A surface that combines greasy side chains with exposed backbone poses a double problem for a binder, which must cover the hydrocarbon closely while replacing the hydrogen bonds that the backbone would otherwise make with water. The DUF4157 domain-containing protein from Actinomycetes presented such a surface, with leucine- and valine-rich helices beside a loop and a short strand. None of the binders described here was made or assayed, and every structure and outcome is a computed prediction.

The target sequence was: MTAAQRLRQAANLINGSTVLGVAVAVAARTRLSSGPRGLILAAGYRWRLPFARAFTLGNVVLCRGPAHDLLSLPALLGHEERHCTQYAWCLGVPFIPLYLAAAGWSVLRTGNPGTANIFERHAGLAAGGYPSGESLASRGWS

The starting design, a 91-residue minibinder, was: PPSPEEREEIYDYIARRAAEGAEESLRNAIEANERLQAAFAAAEEAEDEEDEEEEEEVEEIIIALQAEVIGNFMNFQMNEIILFIVFLLRQ

Folding the sequences together gives this model.
């Protein structure tokens, strides 16, 4: 684990976002395991919200399937890891209202909460399962 | 007052012990969570069989395991804060 990854882990513990993630993981009866790069995986998420295959609270990545499914999808895991970094950058809990505002803007612009969401675009729309015409065009040239 | 070399040795020792403590605490929290998943399954079986005495006994175990998960996570947090403080002091 790099020094930057360890600092991210510490920042998200201090700012409370990882504490929130563990609290949700315990409340949702998920199975916890150690992930790569300081991530904590919480598998078997069964609550209806959020409507996502996986989502992130601090360093905790919650997913609906078993942890090995998430580990076999490094693009998706990397997408969630970028959200982990966004929590550290936004000093934890303030990321959530900022993300929701960006999601609401994206719905107003596109009808999809991710396509124009700056946080989802930063994390990688295709890797997160969102329509990503701009990202697809960039890959076509790269 | 300790020399600069002695201070660095103290920081190295504290960081090593805190890192070991963090790894142990996180492992213990994950292991307690695994036992908690088994307890949840046992509680569901007792509910399906309508065995109220067994269900009550397993619920007490669930509460104890939840406390164990949280307690180990709090220790993990404490060790990580120590590591962060040592990092700041060495700058």
């Amino acid at each position: 684990m790099t020094a930057a990854q360890r600092l991210r882990q510490a920042a998200n513990l201090i700012n409370g976002s990882t504490v929130l993630g563990v609290a949700v993981a315990v409340a949702a009866r998920t199975r916890l395991s150690s992930g790569p790069r300081g991530l904590i995986l919480a598998a078997g998420y069964r609550w209806r919200l959020p409507f996502a295959r996986a989502f992130t609270l601090g360093n905790v990545v919650l997913c609906r399937g078993p942890a090995h499914d998430l580990l076999s999808l490094p693009a998706l895991l990397g997408h969630e890891e970028r959200h982990c970094t966004q929590y550290a950058w936004c000093l934890g809990v303030p990321f959530i209202p900022l993300y929701l505002a960006a999601a609401g803007w994206s719905v107003l612009r596109t009808g999809n909460p991710g396509t124009a969401n700056i946080f989802e675009r930063h994390a990688g729309l295709a890797a997160g399962g969102y329509p990503s015409g701009e990202s697809l065009a960039s890959r076509g040239w790269s | 007052p300790p020399s600069p070399e002695e201070r660095e040795e103290i920081y190295d020792y504290i960081a090593r012990r805190a890192a070991e403590g963090a790894e142990e605490s996180l492992r213990n929290a994950i292991e307690a969570n695994e036992r908690l998943q088994a307890a949840f399954a046992a509680a569901e079986e007792a509910e399906d069989e309508e065995d109220e005495e067994e269900e009550e006994e397993v619920e007490e175990i669930i509460i104890a395991l939840q406390a164990e998960v949280i307690g180990n996570f709090m220790n993990f947090q404490m060790n990580e804060i120590i590591l962060f403080i040592v990092f700041l002091l060495r700058q």

The binder's first helix lay along the target's loop and strand, where its N33 and Q37 hydrogen-bonded to backbone. Its second helix set F73, F76, F84 and F87 against the target's helices, and its E80 formed a salt bridge with target R6. Each variant was built from, and compared with, the best design so far, termed the incumbent.

F73Y yielded a binder predicted to grip the target far less firmly than the starting design. The phenylalanine had rested against target L13, T18, V19 and V22, whereas the variant could not be placed with confidence. The added hydroxyl may have been hard to accommodate in so nonpolar a site.

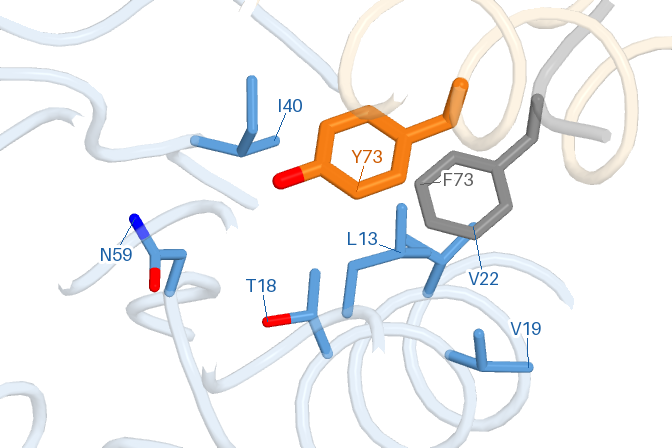
F73Y near target L13, T18, V19 and V22, with the old side chain gray, the new one orange and target residues blue. In every panel, a dashed line is a polar contact in that particular model; the text counts only contacts that most of the models share.

When F73W+Q77A+F84M was assessed, it fell far short of the incumbent in predicted binding, and no reliable pose emerged. It enlarged the ring at binder position 73, trimmed a glutamine that only grazed the target, and removed the ring lying on target L7, A10 and I14. The loss could not be assigned to any one mutation.

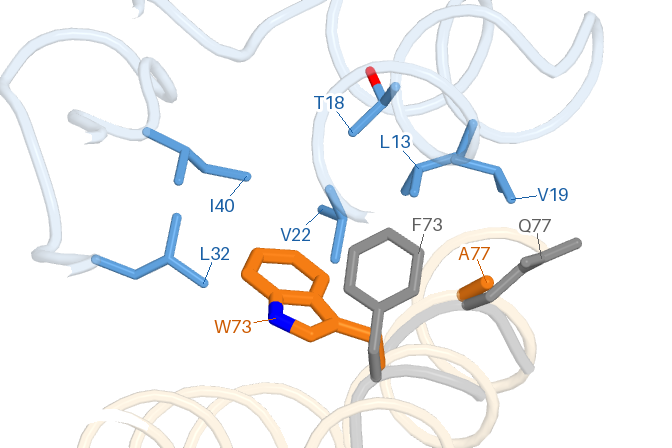
F73W and Q77A with target L13, T18, V19, V22, L32 and I40.

The modelled grip of the N33L+Q37R+F73L variant loosened greatly, and its placement was uncertain. Binder N33 had hydrogen-bonded to the backbone of target T30 and L32, which leucine's side chain cannot do. Binder Q37, another partner of T30, became an arginine beside target R31, while position 73 lost its ring.

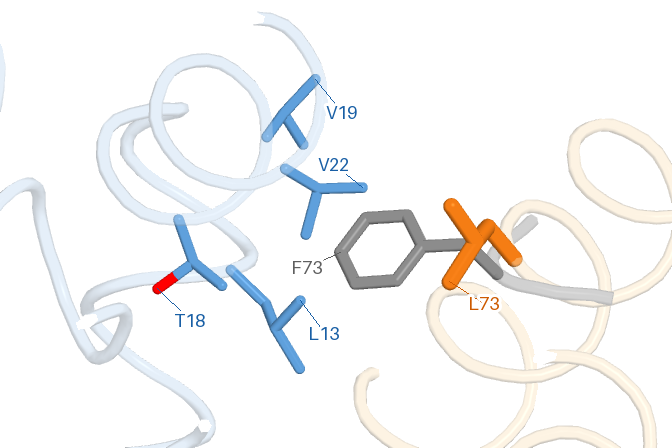
F73L with target L13, T18, V19 and V22, the variant laid onto the earlier design's pose.

The predicted binding of N33Q+E80N+F84K also lagged far behind the incumbent's, with no dependable pose. Glutamine kept the amide at binder position 33 but lengthened its reach, asparagine gave up the charge that paired with target R6, and lysine put a charge where phenylalanine had covered hydrocarbon. Any of these could have contributed.

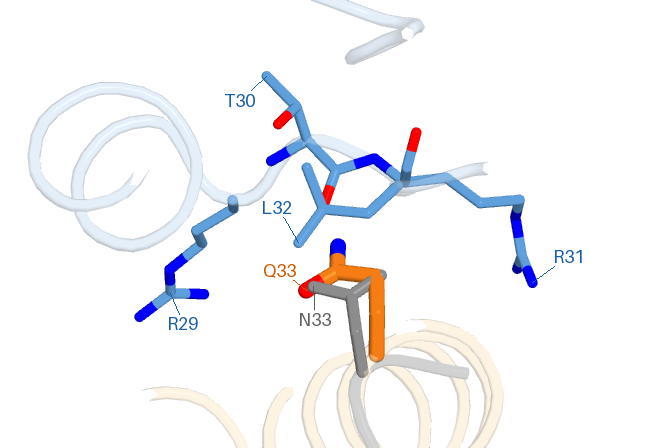
N33Q with target R29, T30, R31 and L32, the variant superposed on the earlier design's pose.

L26Q+F76V+Q77K was predicted to reduce affinity sharply. Binder L26 and Q77 had made only glancing contacts, but F76 had lain against target L13, which a valine might struggle to reach. Without a trustworthy pose, that explanation remained tentative.

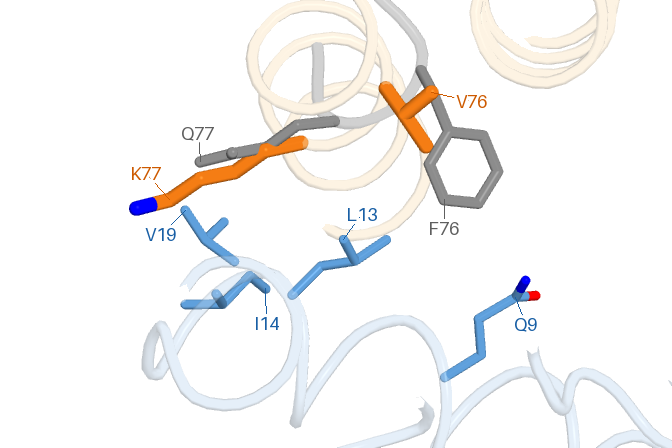
Q77K and F76V with target Q9, L13, I14 and V19.

E80L gave a binder expected to hold the target less firmly than the incumbent, and its position was unresolved. Leucine could in principle preserve the glutamate's packing against target L13, but neither its salt bridge with R6 nor its hydrogen bond to Q9. Hydrocarbon of this size was apparently inadequate compensation.

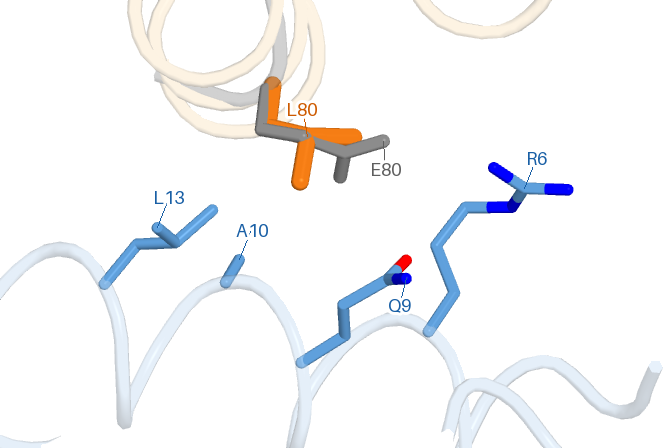
E80L with target R6, Q9, A10 and L13.

On assessment, Q37E performed far below the incumbent in predicted binding and produced no credible pose. The glutamine had hydrogen-bonded to the backbone of target T30 and leaned on R31. Glutamate has nearly the same shape but cannot donate a hydrogen bond, suggesting that the amide's donor role mattered more than any attraction to nearby arginines.

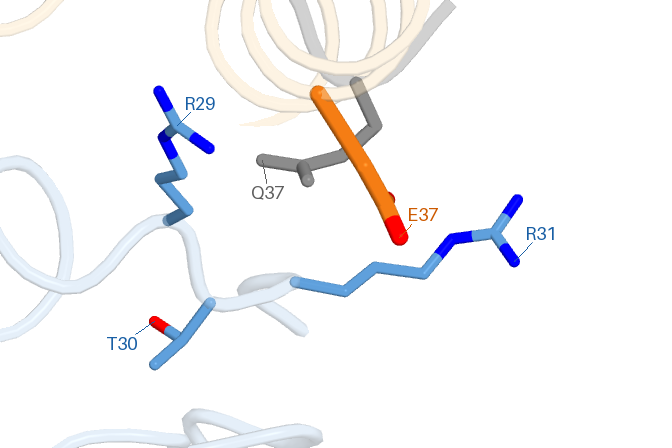
Q37E with target R29, T30 and R31.

The computed grip of the F87Y variant neither tightened nor loosened appreciably, and the mutation was not retained. Tyrosine lay against target L7 as phenylalanine had. At this end of the interface, the hydroxyl could presumably remain in water.

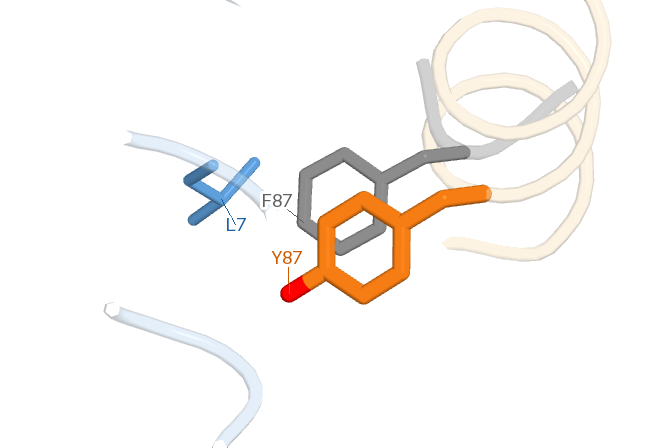
F87Y with target L7.

The modelled binding of L26F+I30V+N33I was far poorer than the incumbent's, and the complex was ill defined. The mutations enlarged a marginal binder residue, shortened the isoleucine lying along target L32, S33 and S34, and removed the amide that engaged the strand's backbone. Replacing binder N33 had again accompanied a large loss, though never in isolation.

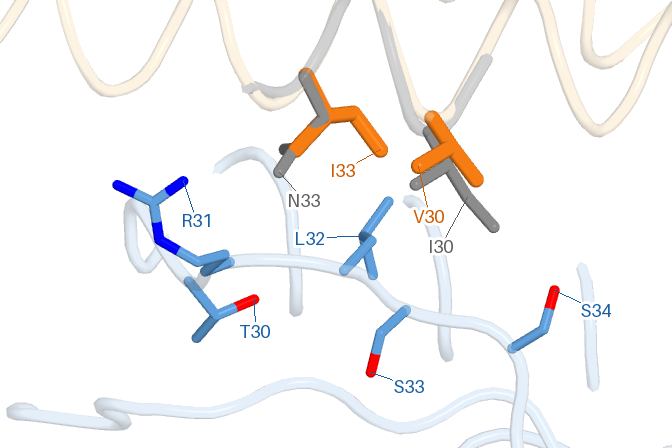
N33I and I30V with target T30 through S34, the variant laid onto the earlier design's pose.

Q77W was predicted to enhance affinity, and it became the incumbent. Where glutamine had merely brushed target L13 and V19, tryptophan packed against L13 and hydrogen-bonded to its backbone. An indole offers both a broad nonpolar face and an NH donor, which plausibly explained the gain. Binder F73 meanwhile exchanged its contacts with target L13, T18 and V19 for L32, while staying on V22.

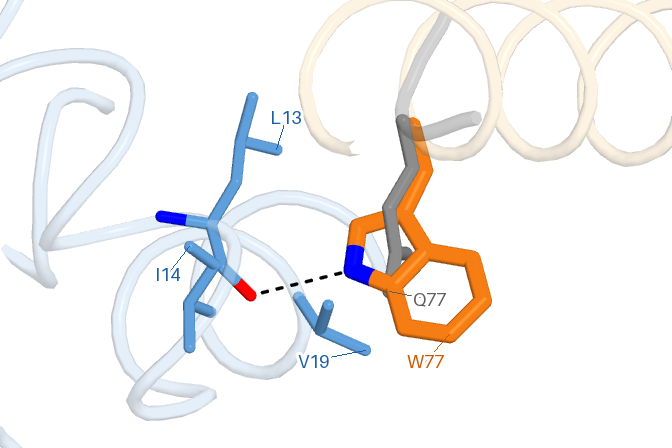
Q77W with target L13, I14 and V19.

A43E+F73M+W77Q produced a binder predicted to grip more firmly than the incumbent, and it was carried forward. Binder E43 formed a salt bridge with target R29, where alanine had made no lasting contact. M73 kept target V22 but left L32, and the restored Q77 now bonded to the L13 backbone, as tryptophan had, and touched V19. Binder Q66 and V69 gained target V26 and binder I70 gained V22, although binder E80 lost its bond to Q9 and F84 left L7 and A10. The flexible methionine may have let the helix settle differently, but the three mutations shared the credit.

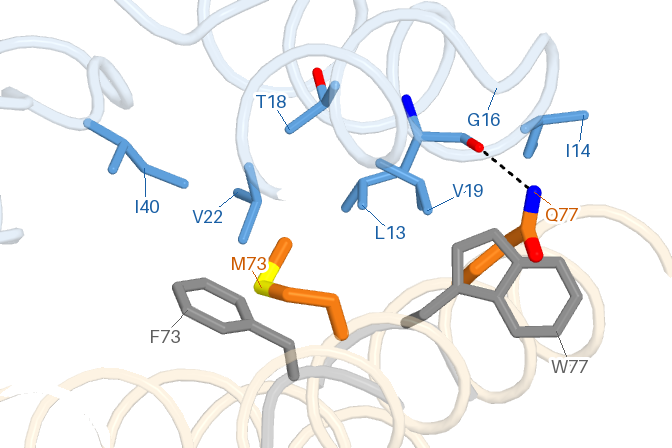
F73M and W77Q with target L13, I14, T18, V19 and V22.

Evaluated alone, Q66N underperformed the new incumbent in predicted binding. Glutamine had packed against target V26, which the shorter asparagine scarcely reached. Binder V69 also lost V26, and I70 lost V22 and A23. Renewed contacts from binder E80 to target Q9 and from F87 to L7 apparently did not make up for this.

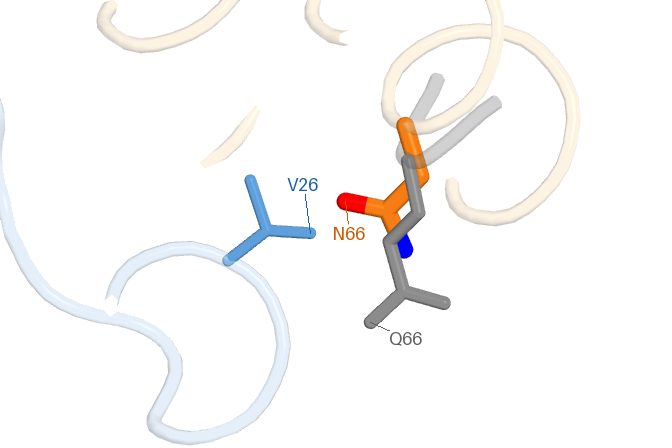
Q66N with target V26.

The predicted hold of L36H+E43K+Q66N slackened considerably. Histidine lost the light touch of binder L36 on target V26, and lysine abolished the salt bridge with target R29. Binder N66 did pack on V26 here, so its reach alone could not explain the result. As with Q66N by itself, however, binder V69 came away from V26.

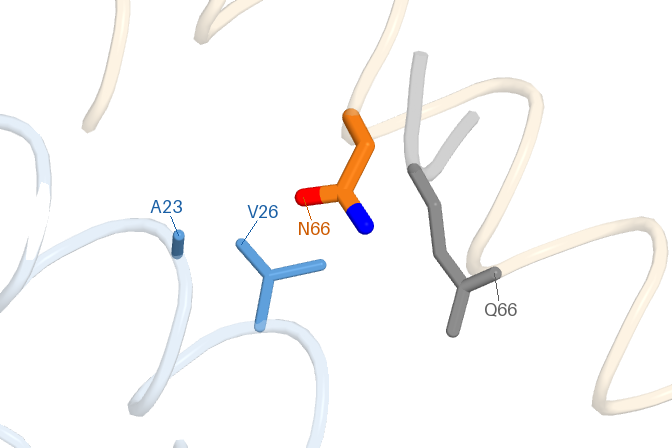
Q66N with target A23 and V26.

In computed binding, E43K+E80D+F84V trailed the incumbent by a wide margin. Binder K43 now put a positive charge near target R29, in place of an attraction. Aspartate lost the packing of binder E80 on target A10 and L13, although valine kept the contact of F84 with I14. Binder Q77 also lost its hold on the L13 backbone and V19. Repulsion and poorer packing were both plausible causes.

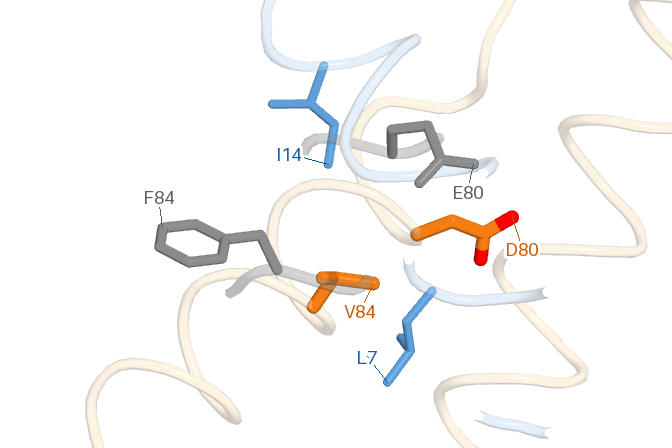
E80D and F84V with target L7 and I14, the old binder laid onto the new pose.

M73L was predicted to be a strongly affinity-reducing mutation. Leucine still touched target V22, but binder I70 lost that residue, V69 lost target V26, and binder L26 lost target I40. Since methionine and leucine are similar in size and both nonpolar, shape was the likelier cause: a side chain that forks close to the helix may have disturbed the seating of its neighbours.

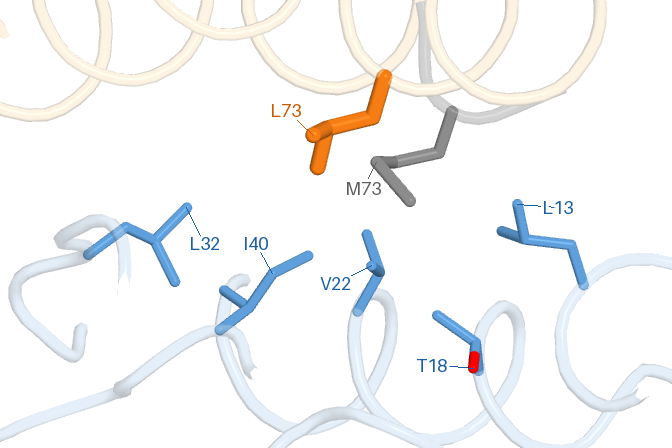
M73L with target L13, T18, V22, L32 and I40.

G71D+E80Y+I81R yielded a binder with a firmer predicted grip, and it replaced the incumbent. Binder R81 packed on target I14 and hydrogen-bonded to its backbone, where isoleucine had made only slight contact. Arginine suits such a role because a hydrocarbon stem carries its donor group. Y80 covered target A10 and L13, as glutamate had, but with a ring, while D71, like glycine, made no persistent contact. Binder I70 gained target V26 and Q77 lost its backbone bond. The individual contributions were not separated.

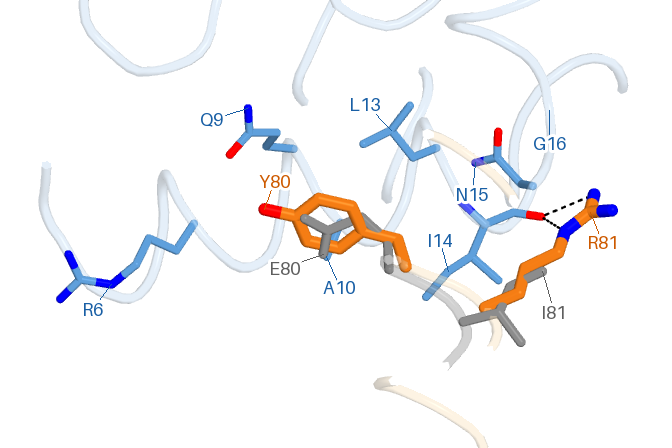
E80Y and I81R with target R6, Q9, A10, L13 and I14.

When modelled, F40R+F76D+R81Q bound less well than the incumbent. Binder R40 still packed on target R29, as phenylalanine had, and gained a bond to the V26 backbone. However, it brought like charges together, and the salt bridge from binder E43 disappeared. D76 remained against target L13 with a charged group in place of a ring, and Q81 gave up the backbone bond to I14, hardly touching it.

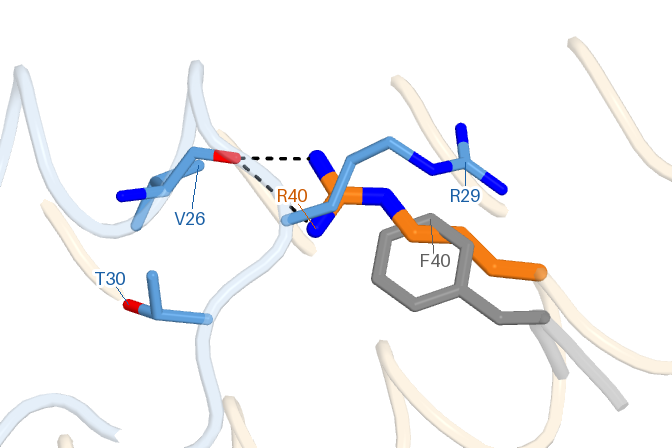
F40R with target V26, R29 and T30.

The expected grip of Q37D+E43A+F84L weakened drastically, and no pose could be trusted. Alanine removed the partner of target R29, and leucine replaced the ring on I14. Aspartate could not donate a hydrogen bond to the T30 backbone, which agreed with the earlier Q37E result, although here the mutation was not isolated.

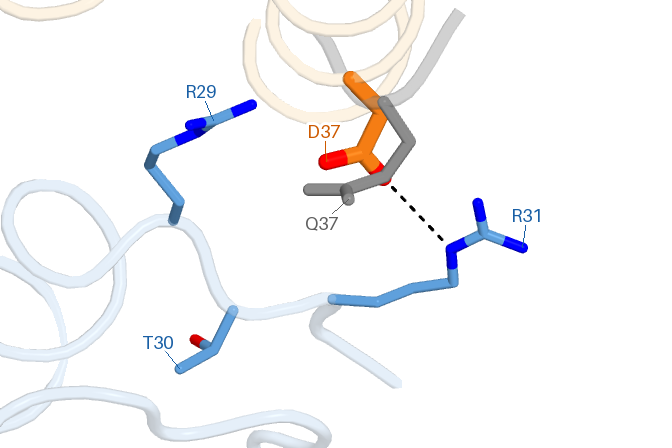
Q37D with target R29, T30 and R31.

The predicted binding of Y80L fell far below the incumbent's. Leucine retained target A10 and L13 and added Q9, so its own contacts did not explain the loss. Elsewhere, binder R81 lost its backbone bond to target I14, I70 left V26, and Q77 left V19 while regaining the L13 backbone. The tyrosine may have helped to position the whole helix.

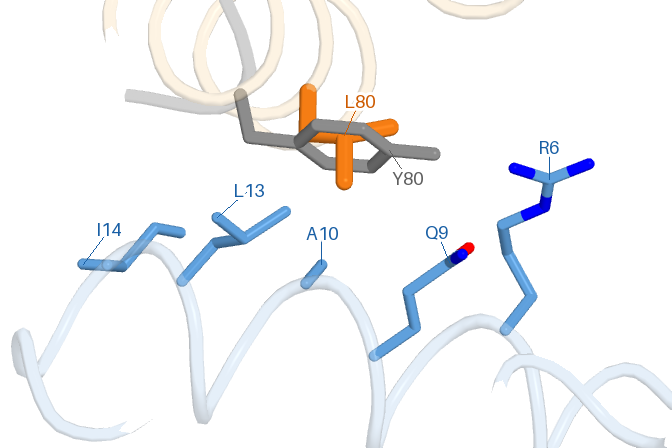
Y80L with target R6, Q9, A10, L13 and I14.

The best design overall therefore carried A43E+G71D+F73M+E80Y+I81R, with position 77 back at glutamine. It was predicted to bind far better than the starting design, and its interface was modelled with confidence.

Its sequence was: PPSPEEREEIYDYIARRAAEGAEESLRNAIEANERLQAAFAAEEEAEDEEDEEEEEEVEEIIIALQAEVIDNMMNFQMNYRILFIVFLLRQ

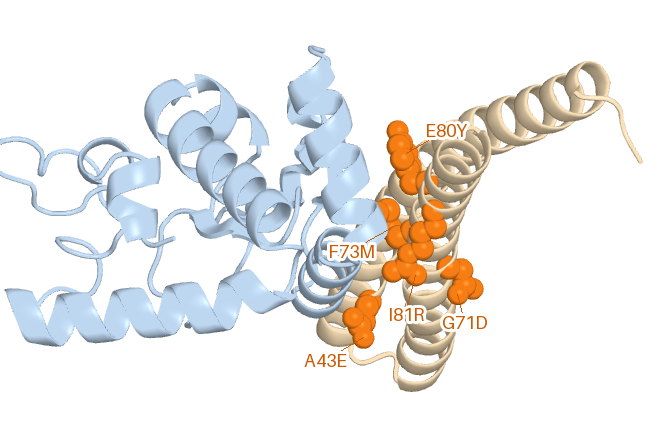
The final complex, with the target pale blue, the binder pale orange and side chains differing from the start as orange spheres.

Along the target's loop and strand, the predictions favored binder amides at positions 33 and 37 to engage the backbone of T30 and L32, with the evidence clearest for Q37. These were flanked by binder I30 on the strand, and by F40 and an acidic E43 at target R29. Along the target's helices, they favored continuous packing: binder Q66, V69, I70, M73 and M74 over the patch from V19 to V26, then F76, Q77, Y80 and F84 over A10, L13 and I14. Long side chains able to both pack and donate a hydrogen bond suited binder positions 77 and 81, while position 87 accepted either phenylalanine or tyrosine. The predictions disfavored an acid at binder position 37, a shorter side chain at 66, tyrosine or leucine at 73, leucine at 80 and, on evidence from combined mutations only, positive charge beside target R29.